Where a helix ends and turns into a loop, backbone groups are left without their usual hydrogen-bonding partners, and a binder that covers them has to make up for the water it displaces. The site on HxsD, a His-Xaa-Ser system protein from Paraburkholderia, posed this problem to an 82-residue minibinder, amid a mixture of acidic, small polar and hydrophobic side chains. All structures and effects on binding described here were computed, not measured.

Target sequence: MDKEFRIRLLLALQASLLGYVSANIRAVSCGVAGENITVQVVFDGPIAEEDKAAMEEVGSELASHFARELVEMQCIRTDVPQPLRNSTLELLVYQRRE

Starting binder: MSRRARKLLQQIVFALKPYVPSILKEDGDERSIRKWLIKRFKHLESYSDEEIEELIEETMDELGVSEEEKEKIWRRIREVLQ

Modelled complex:
């Protein structure tokens, strides 16, 4: 991945997450394959419909930073004390203090 | 939101973003501009293609987009609507 694109993606995702990180989110990470940006959001406990709706809003804002790349938001449940290492993509943007 | 709807929203925001500052009374920072458009098109999945086209045209009118520029914008957006 190009270093400038990585920086742009991470800053755009950071900006898009403002106001949307609820207490039950353990981590947010992303990865890129071709023109597909995948964002994984890891939740502690059940994922409510309002959680999914909030992440769709984040995904819409993130996508608006790119002309061609497509954004997919993936909401994943991994409860404490299970470790995060199998539930995050290569670029970690947020990690909750446990 | 479906992949088609998100792609359409992405293209709408990218195409219309330059015109949003014309109607913002305050600072037109990047995030506020994006959120204005995203909010306006929040329910795209609930609309028929005809309703989507009507909303896009209405939005361009509100933003003061010239008829010449509308033609360019429609050319770009209609590829996604196919």
């Amino acid at each position: 991945m190009d270093k400038e694109f990585r920086i742009r993606l991470l800053l755009a995702l950071q900006a898009s997450l403002l106001g949307y990180v609820s207490a039950n989110i353990r981590a947010v990470s992303c990865g890129v394959a071709g023109e597909n940006i995948t964002v994984q959001v890891v939740f502690d406990g059940p994922i409510a419909e309002e959680d999914k709706a909030a992440m769709e809003e984040v995904g819409s804002e993130l996508a608006s930073h790119f002309a061609r790349e497509l954004v997919e938001m993936q909401c994943i449940r991994t409860d404490v004390p299970q470790p995060l290492r199998n539930s995050t993509l290569e670029l970690l943007v947020y990690q909750r203090r446990e | 939101m479906s992949r088609r709807a998100r792609k359409l929203l992405q293209q709408i925001v990218f195409a219309l973003k330059p015109y949003v500052p014309s109607i913002l009374k305050e600072d037109g920072d990047e995030r506020s501009i994006r959120k204005w458009l995203i909010k306006r098109f929040k329910h795209l999945e609930s609309y028929s293609d005809e309703e989507i086209e009507e909303l896009i045209e209405e939005t361009m009118d509100e933003l003061g987009v010239s008829e010449e520029e509308k033609e360019k914008i429609w050319r770009r957006i209609r590829e996604v609507l196919q």

The starting design served as the first reference, the best design so far, from which each mutant was made and against which it was judged. Its first helix lay along the target from Glu56 to Val71, while its second presented Arg31, Arg34 and Ile38 to the surface around target Glu61 and Ser64.

Q10K with P21L left predicted affinity about the same, and neither was kept. Binder Gln10 had hydrogen-bonded to the backbone of target Ala63, Phe66 and Glu69. Lysine, also a donor, exchanged the Ala63 bond for one to Ala67, while binder Gln11 lost its own bond there. Position 21 made no lasting target contact in either form.

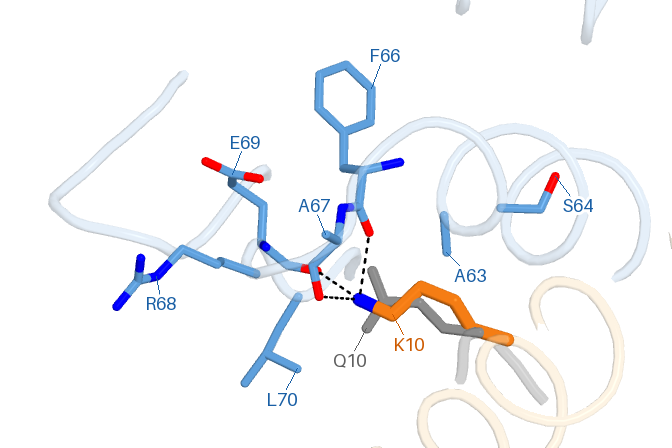
Q10K near target Ala63, Ser64 and Phe66 to Leu70, with the old side chain gray, the new one orange and target residues blue. Throughout, dashed lines are the polar contacts of just the one model drawn; a bond that most other predictions lack is treated as absent in the text.

The I38K mutant was predicted to bind far more weakly. Binder Ile38 had rested against target Ser60 and Glu61, and with lysine the complex could not be modelled reliably. Despite the nearby acid, this spot seemed to suit a branched hydrocarbon better than a flexible, charged chain.

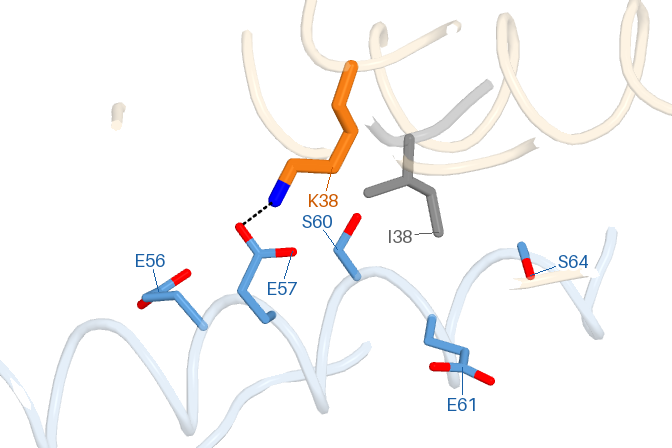
I38K beside target Glu56, Glu57, Ser60, Glu61 and Ser64.

Combining R6W, R31Q and R34E sharply decreased predicted affinity. Binder Arg6 and Arg31 had formed salt bridges with target Glu56 and Glu61, respectively, and Arg34 had hydrogen-bonded to target Ser64. No dependable binding mode remained, plausibly because so much positive charge was withdrawn from an acidic surface.

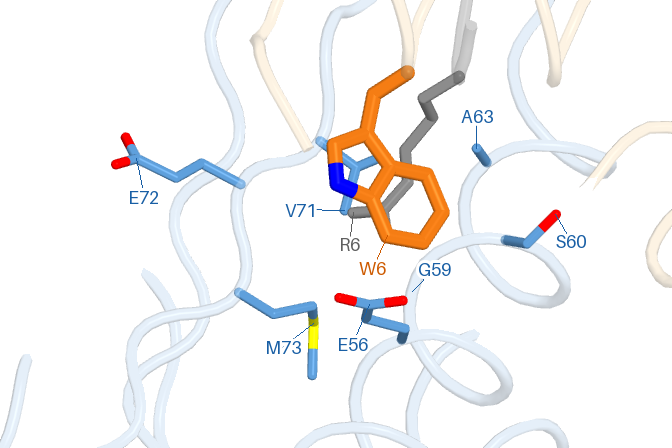
R6W among target Glu56, Gly59, Ser60, Ala63 and Val71 to Met73.

R3Y, R31Y and R34Y also brought a large predicted loss. Binder Arg3 had leaned on target Leu70, and Arg31 had donated hydrogen bonds to the backbone of target Ala15 and Leu18. Tyrosine offers bulk and a hydroxyl but lacks arginine's charge and spread of donors, which may explain why the binder's placement became uncertain.

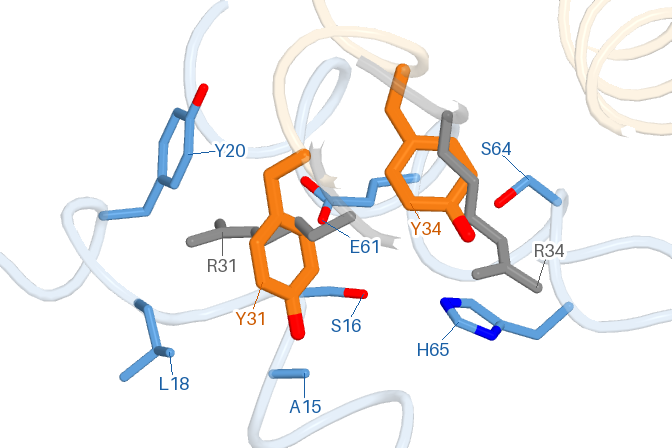
R31Y and R34Y near target Ala15, Leu18, Glu61, Ser64 and His65.

With R31E, R34E and K35A, predicted affinity fell steeply. Binder Lys35 had only grazed target Tyr20 and Glu61, so the charge reversals were the likelier cause: glutamate cannot donate to backbone carbonyls and would be expected to repel Glu61. No convincing complex emerged.

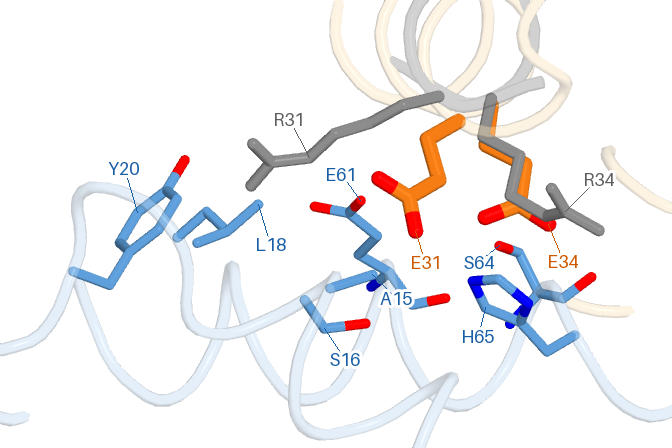
R31E and R34E, laid onto the reference pose, near target Ala15, Leu18, Glu61, Ser64 and His65.

The mutant carrying M1H, R31W and I38T was predicted to bind more weakly. Binder Met1 had been marginal to the interface, whereas the other substitutions removed the charge paired with target Glu61 and shrank the side chain covering target Ser60. Without a reliable structure, their effects could not be separated.

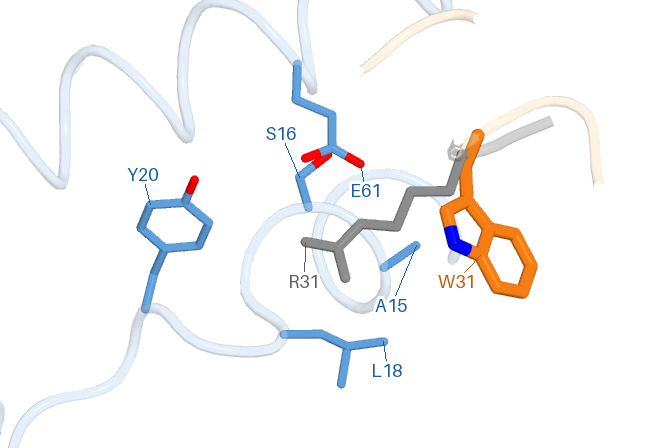
R31W, laid onto the reference pose, with target Ala15, Ser16, Leu18, Tyr20 and Glu61.

Pairing R31F with R34H decreased predicted affinity. Rings might still cover target Leu18 and His65, as the arginines had, but the binder found no well-defined position. This suggested that packing could not replace the arginines' polar bonds.

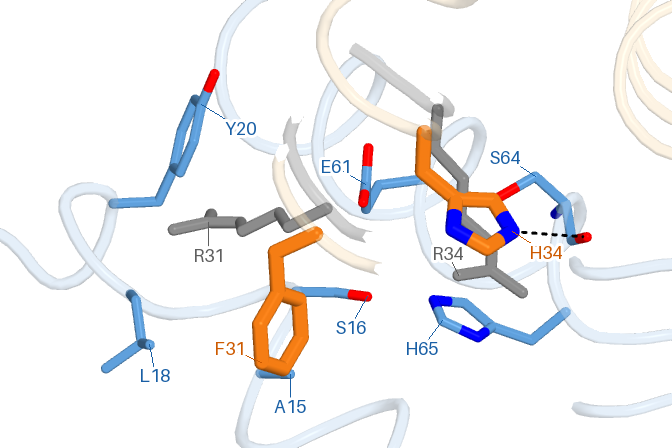
R31F and R34H facing target Ala15, Leu18, Glu61, Ser64 and His65.

Weaker binding was also predicted for K7Q, Q11N and I38L. Binder Lys7 had lain against target Leu70, and Gln11 had reached the backbone of target Ala67. Asparagine is shorter than glutamine and leucine branches differently from isoleucine, so reach or shape may have mattered, but the modelled complex was too uncertain to tell.

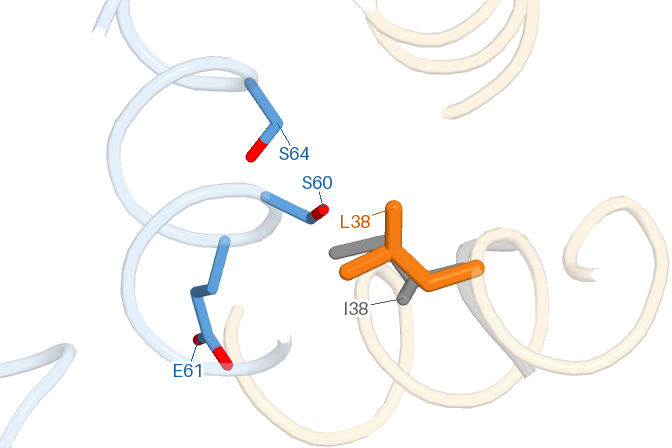
I38L against target Ser60, Glu61 and Ser64.

R6M, Q11L and R31N together lowered predicted affinity. They removed the charges that had paired with target Glu56 and Glu61, along with the amide bonded to target Ala67. The binder could no longer be placed with confidence, and any of these losses might have contributed.

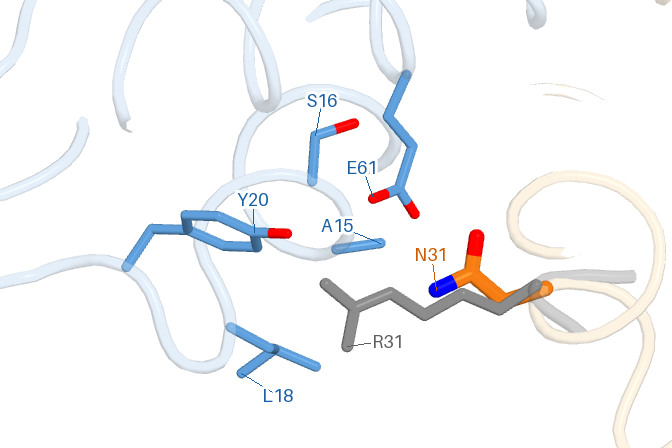
R31N, laid onto the reference pose, beside target Ala15, Ser16, Leu18, Tyr20 and Glu61.

For R3G, R6E and R34E, the predicted decrease was large. Glycine removed the side chain lying on target Leu70, while glutamates replaced the arginines bonded to target Glu56 and Ser64. Repulsion was a reasonable suspect, though no trustworthy structure showed it. The starting design remained the reference.

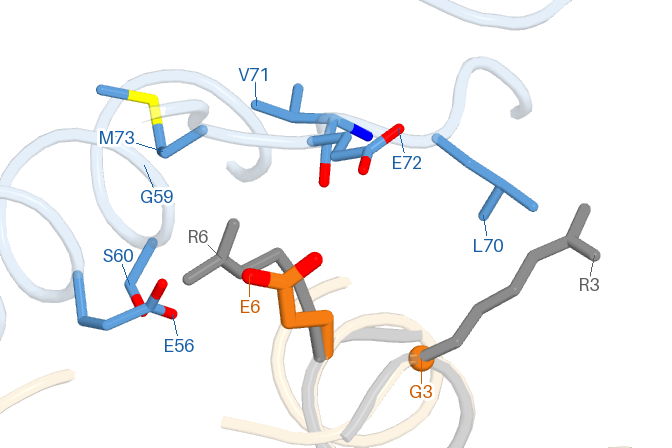
R6E and R3G, laid onto the reference pose, near target Glu56, Gly59, Ser60 and Leu70 to Met73.

F14Y with K35R increased predicted affinity, and this mutant became the reference. Binder Tyr14 preserved the ring's contact with target Phe66 and Ala67. Arg35 settled against target Tyr20 and Glu61 and hydrogen-bonded to Tyr20, where lysine had hardly reached. The longer side chain offered a plausible explanation, although neither substitution was tested alone.

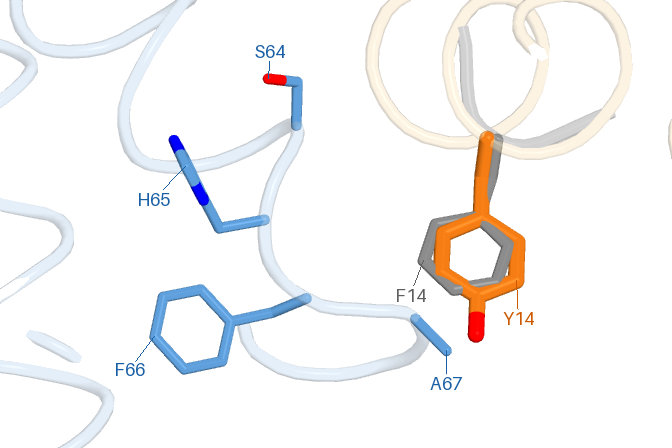
F14Y alongside target Ser64, His65, Phe66 and Ala67.

M1Q and Y14R weakened predicted binding and were dropped. Binder Gln1 had no stable partner, while Arg14 bonded to the backbone of target Ala63, Phe66 and Glu69, the residues already served by binder Gln10. Gln10 traded its Ala63 bond for one to target Val71, and binder Arg3 and Arg6 lost contacts. The new donor may have competed with an existing network instead of extending it.

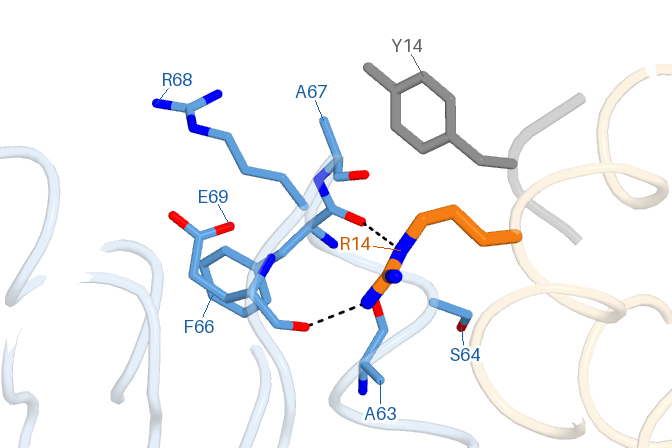
Y14R with target Ala63, Ser64 and Phe66 to Glu69.

The mutant with K7R, L24F and I33K was predicted to bind more tightly and became the reference. Binder Arg7 stayed against target Leu70 and added a hydrogen bond to the backbone of target Arg68. Binder Tyr14 gained contact with target His65, though Arg6 lost its bond to target Val71. Positions 24 and 33 did not engage the target, but indirect contributions could not be excluded.

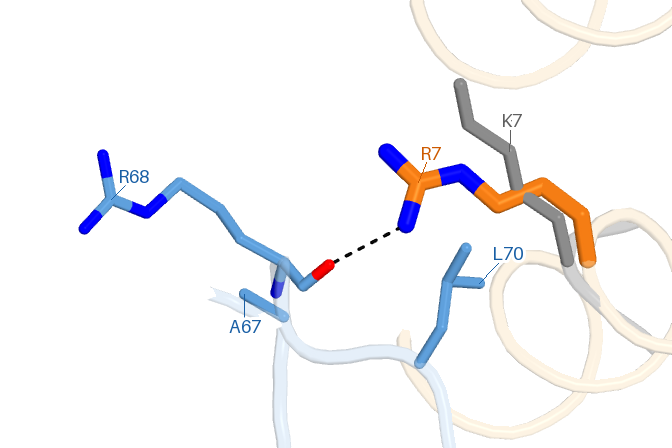
K7R next to target Ala67, Arg68 and Leu70.

K17Y alone raised predicted affinity and was carried forward. Neither residue at binder position 17 touched the target consistently, but Tyr14, about a helical turn away, gained contact with target Ser64. The new ring perhaps helped to position its neighbour.

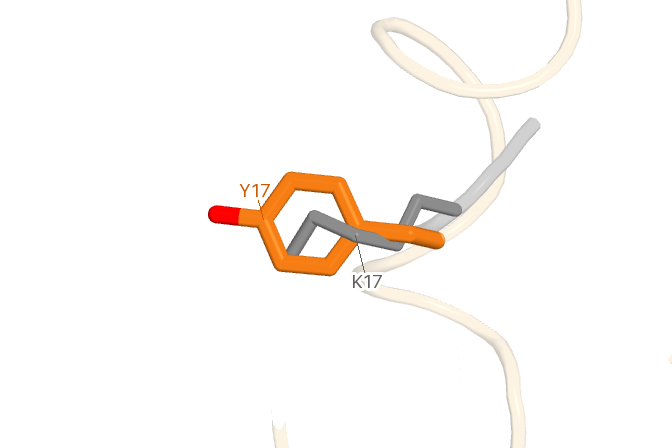
K17Y, with no target residue close enough to be drawn.

R76K made no appreciable difference to predicted affinity and was not retained. At this position in the binder's fourth helix, it preserved the charge, and neither side chain had a regular target partner.

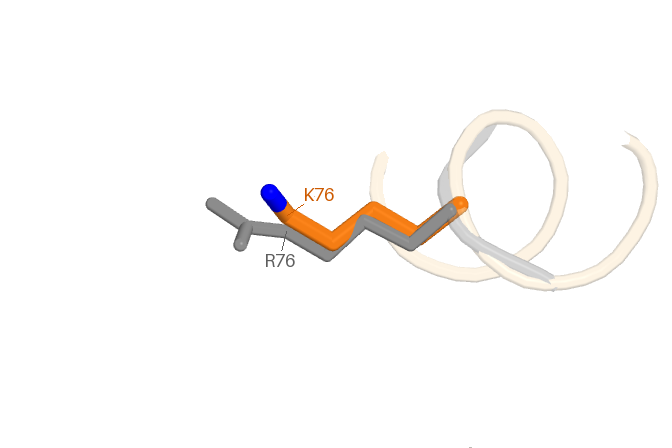
R76K, with no target residue near enough to appear.

Far weaker binding was predicted for L9Q, Q10I and R31K, so the reference stood. Binder Gln9 gained a hydrogen bond to target Ser60, but Ile10 could not reproduce glutamine's bonds to the target backbone. Binder Lys31 kept the salt bridge to target Glu61 and the bond to Ala15, while losing those to Ser16 and Leu18. The binder shifted, and its Gln11, Val13 and Tyr14 lost contacts. Preserving charge was apparently not enough when backbone bonds were lost.

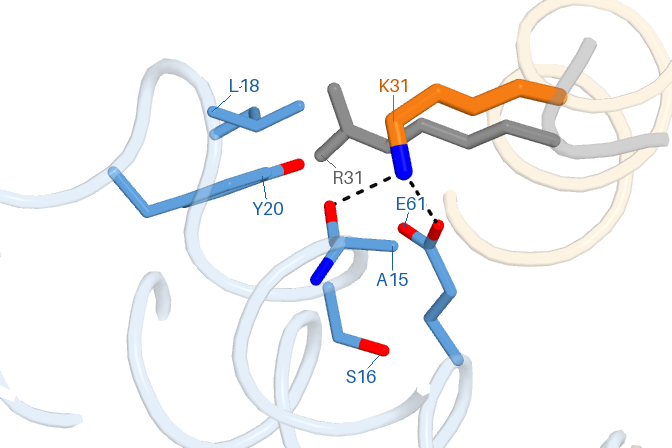
R31K among target Ala15, Ser16, Leu18, Tyr20 and Glu61.

L9H, A15N and E53L increased predicted affinity, and all were kept. Binder His9 merely brushed target Ser60, as leucine had, and positions 15 and 53 made no persistent contact. Binder Arg3 gained a hydrogen bond to target Asn36 and returned to Leu70, but the substituted residues' own contacts did not explain the gain.

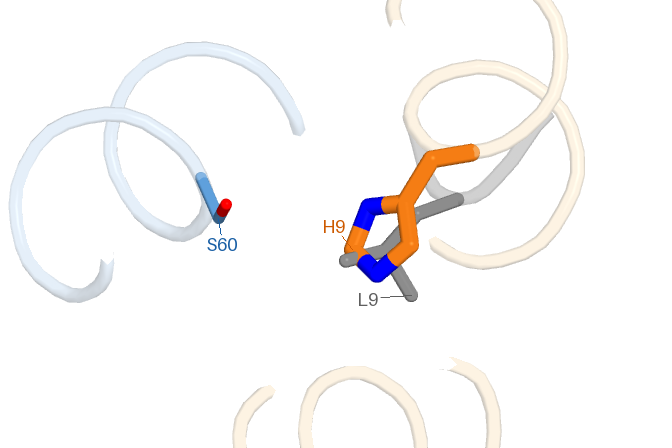
L9H beside target Ser60.

That mutant was the best design overall, with a confidently modelled interface and a predicted affinity far above that of the start. It carried K7R, L9H, F14Y, A15N, K17Y, L24F, I33K, K35R and E53L.

Final binder: MSRRARRLHQQIVYNLYPYVPSIFKEDGDERSKRRWLIKRFKHLESYSDEEILELIEETMDELGVSEEEKEKIWRRIREVLQ

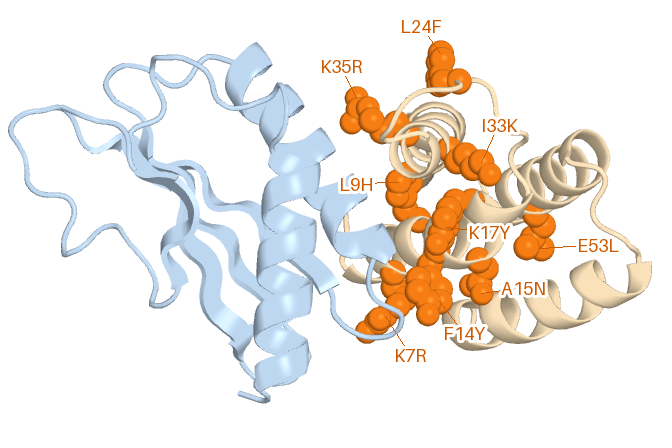
The whole final complex, with the target pale blue, the binder pale orange and side chains that differ from the start as orange spheres.

The predictions favored a binder that supplied hydrogen-bond donors to the target's exposed backbone. On the first helix, these were Gln10 and Gln11, reaching target Ala63, Phe66, Ala67 and Glu69, supported by arginines at 3, 6 and 7. On the second, they were Arg31, which joined backbone bonding to a salt bridge with target Glu61, and Arg34 at target Ser64, with Arg35 engaging the target's Tyr20 and Glu61 alongside. Among these polar groups, the favored designs packed with Val13, an aromatic ring at 14 and isoleucine at 38, and benefited from tyrosine at 17 just outside the interface.

The predictions disfavored lysine at binder position 38. They also went against combinations that put acidic or aromatic residues at 31 and 34, stripped the positive charge from 6, removed the donor at 10 or placed arginine at 14, although those warnings rested on substitutions made in groups.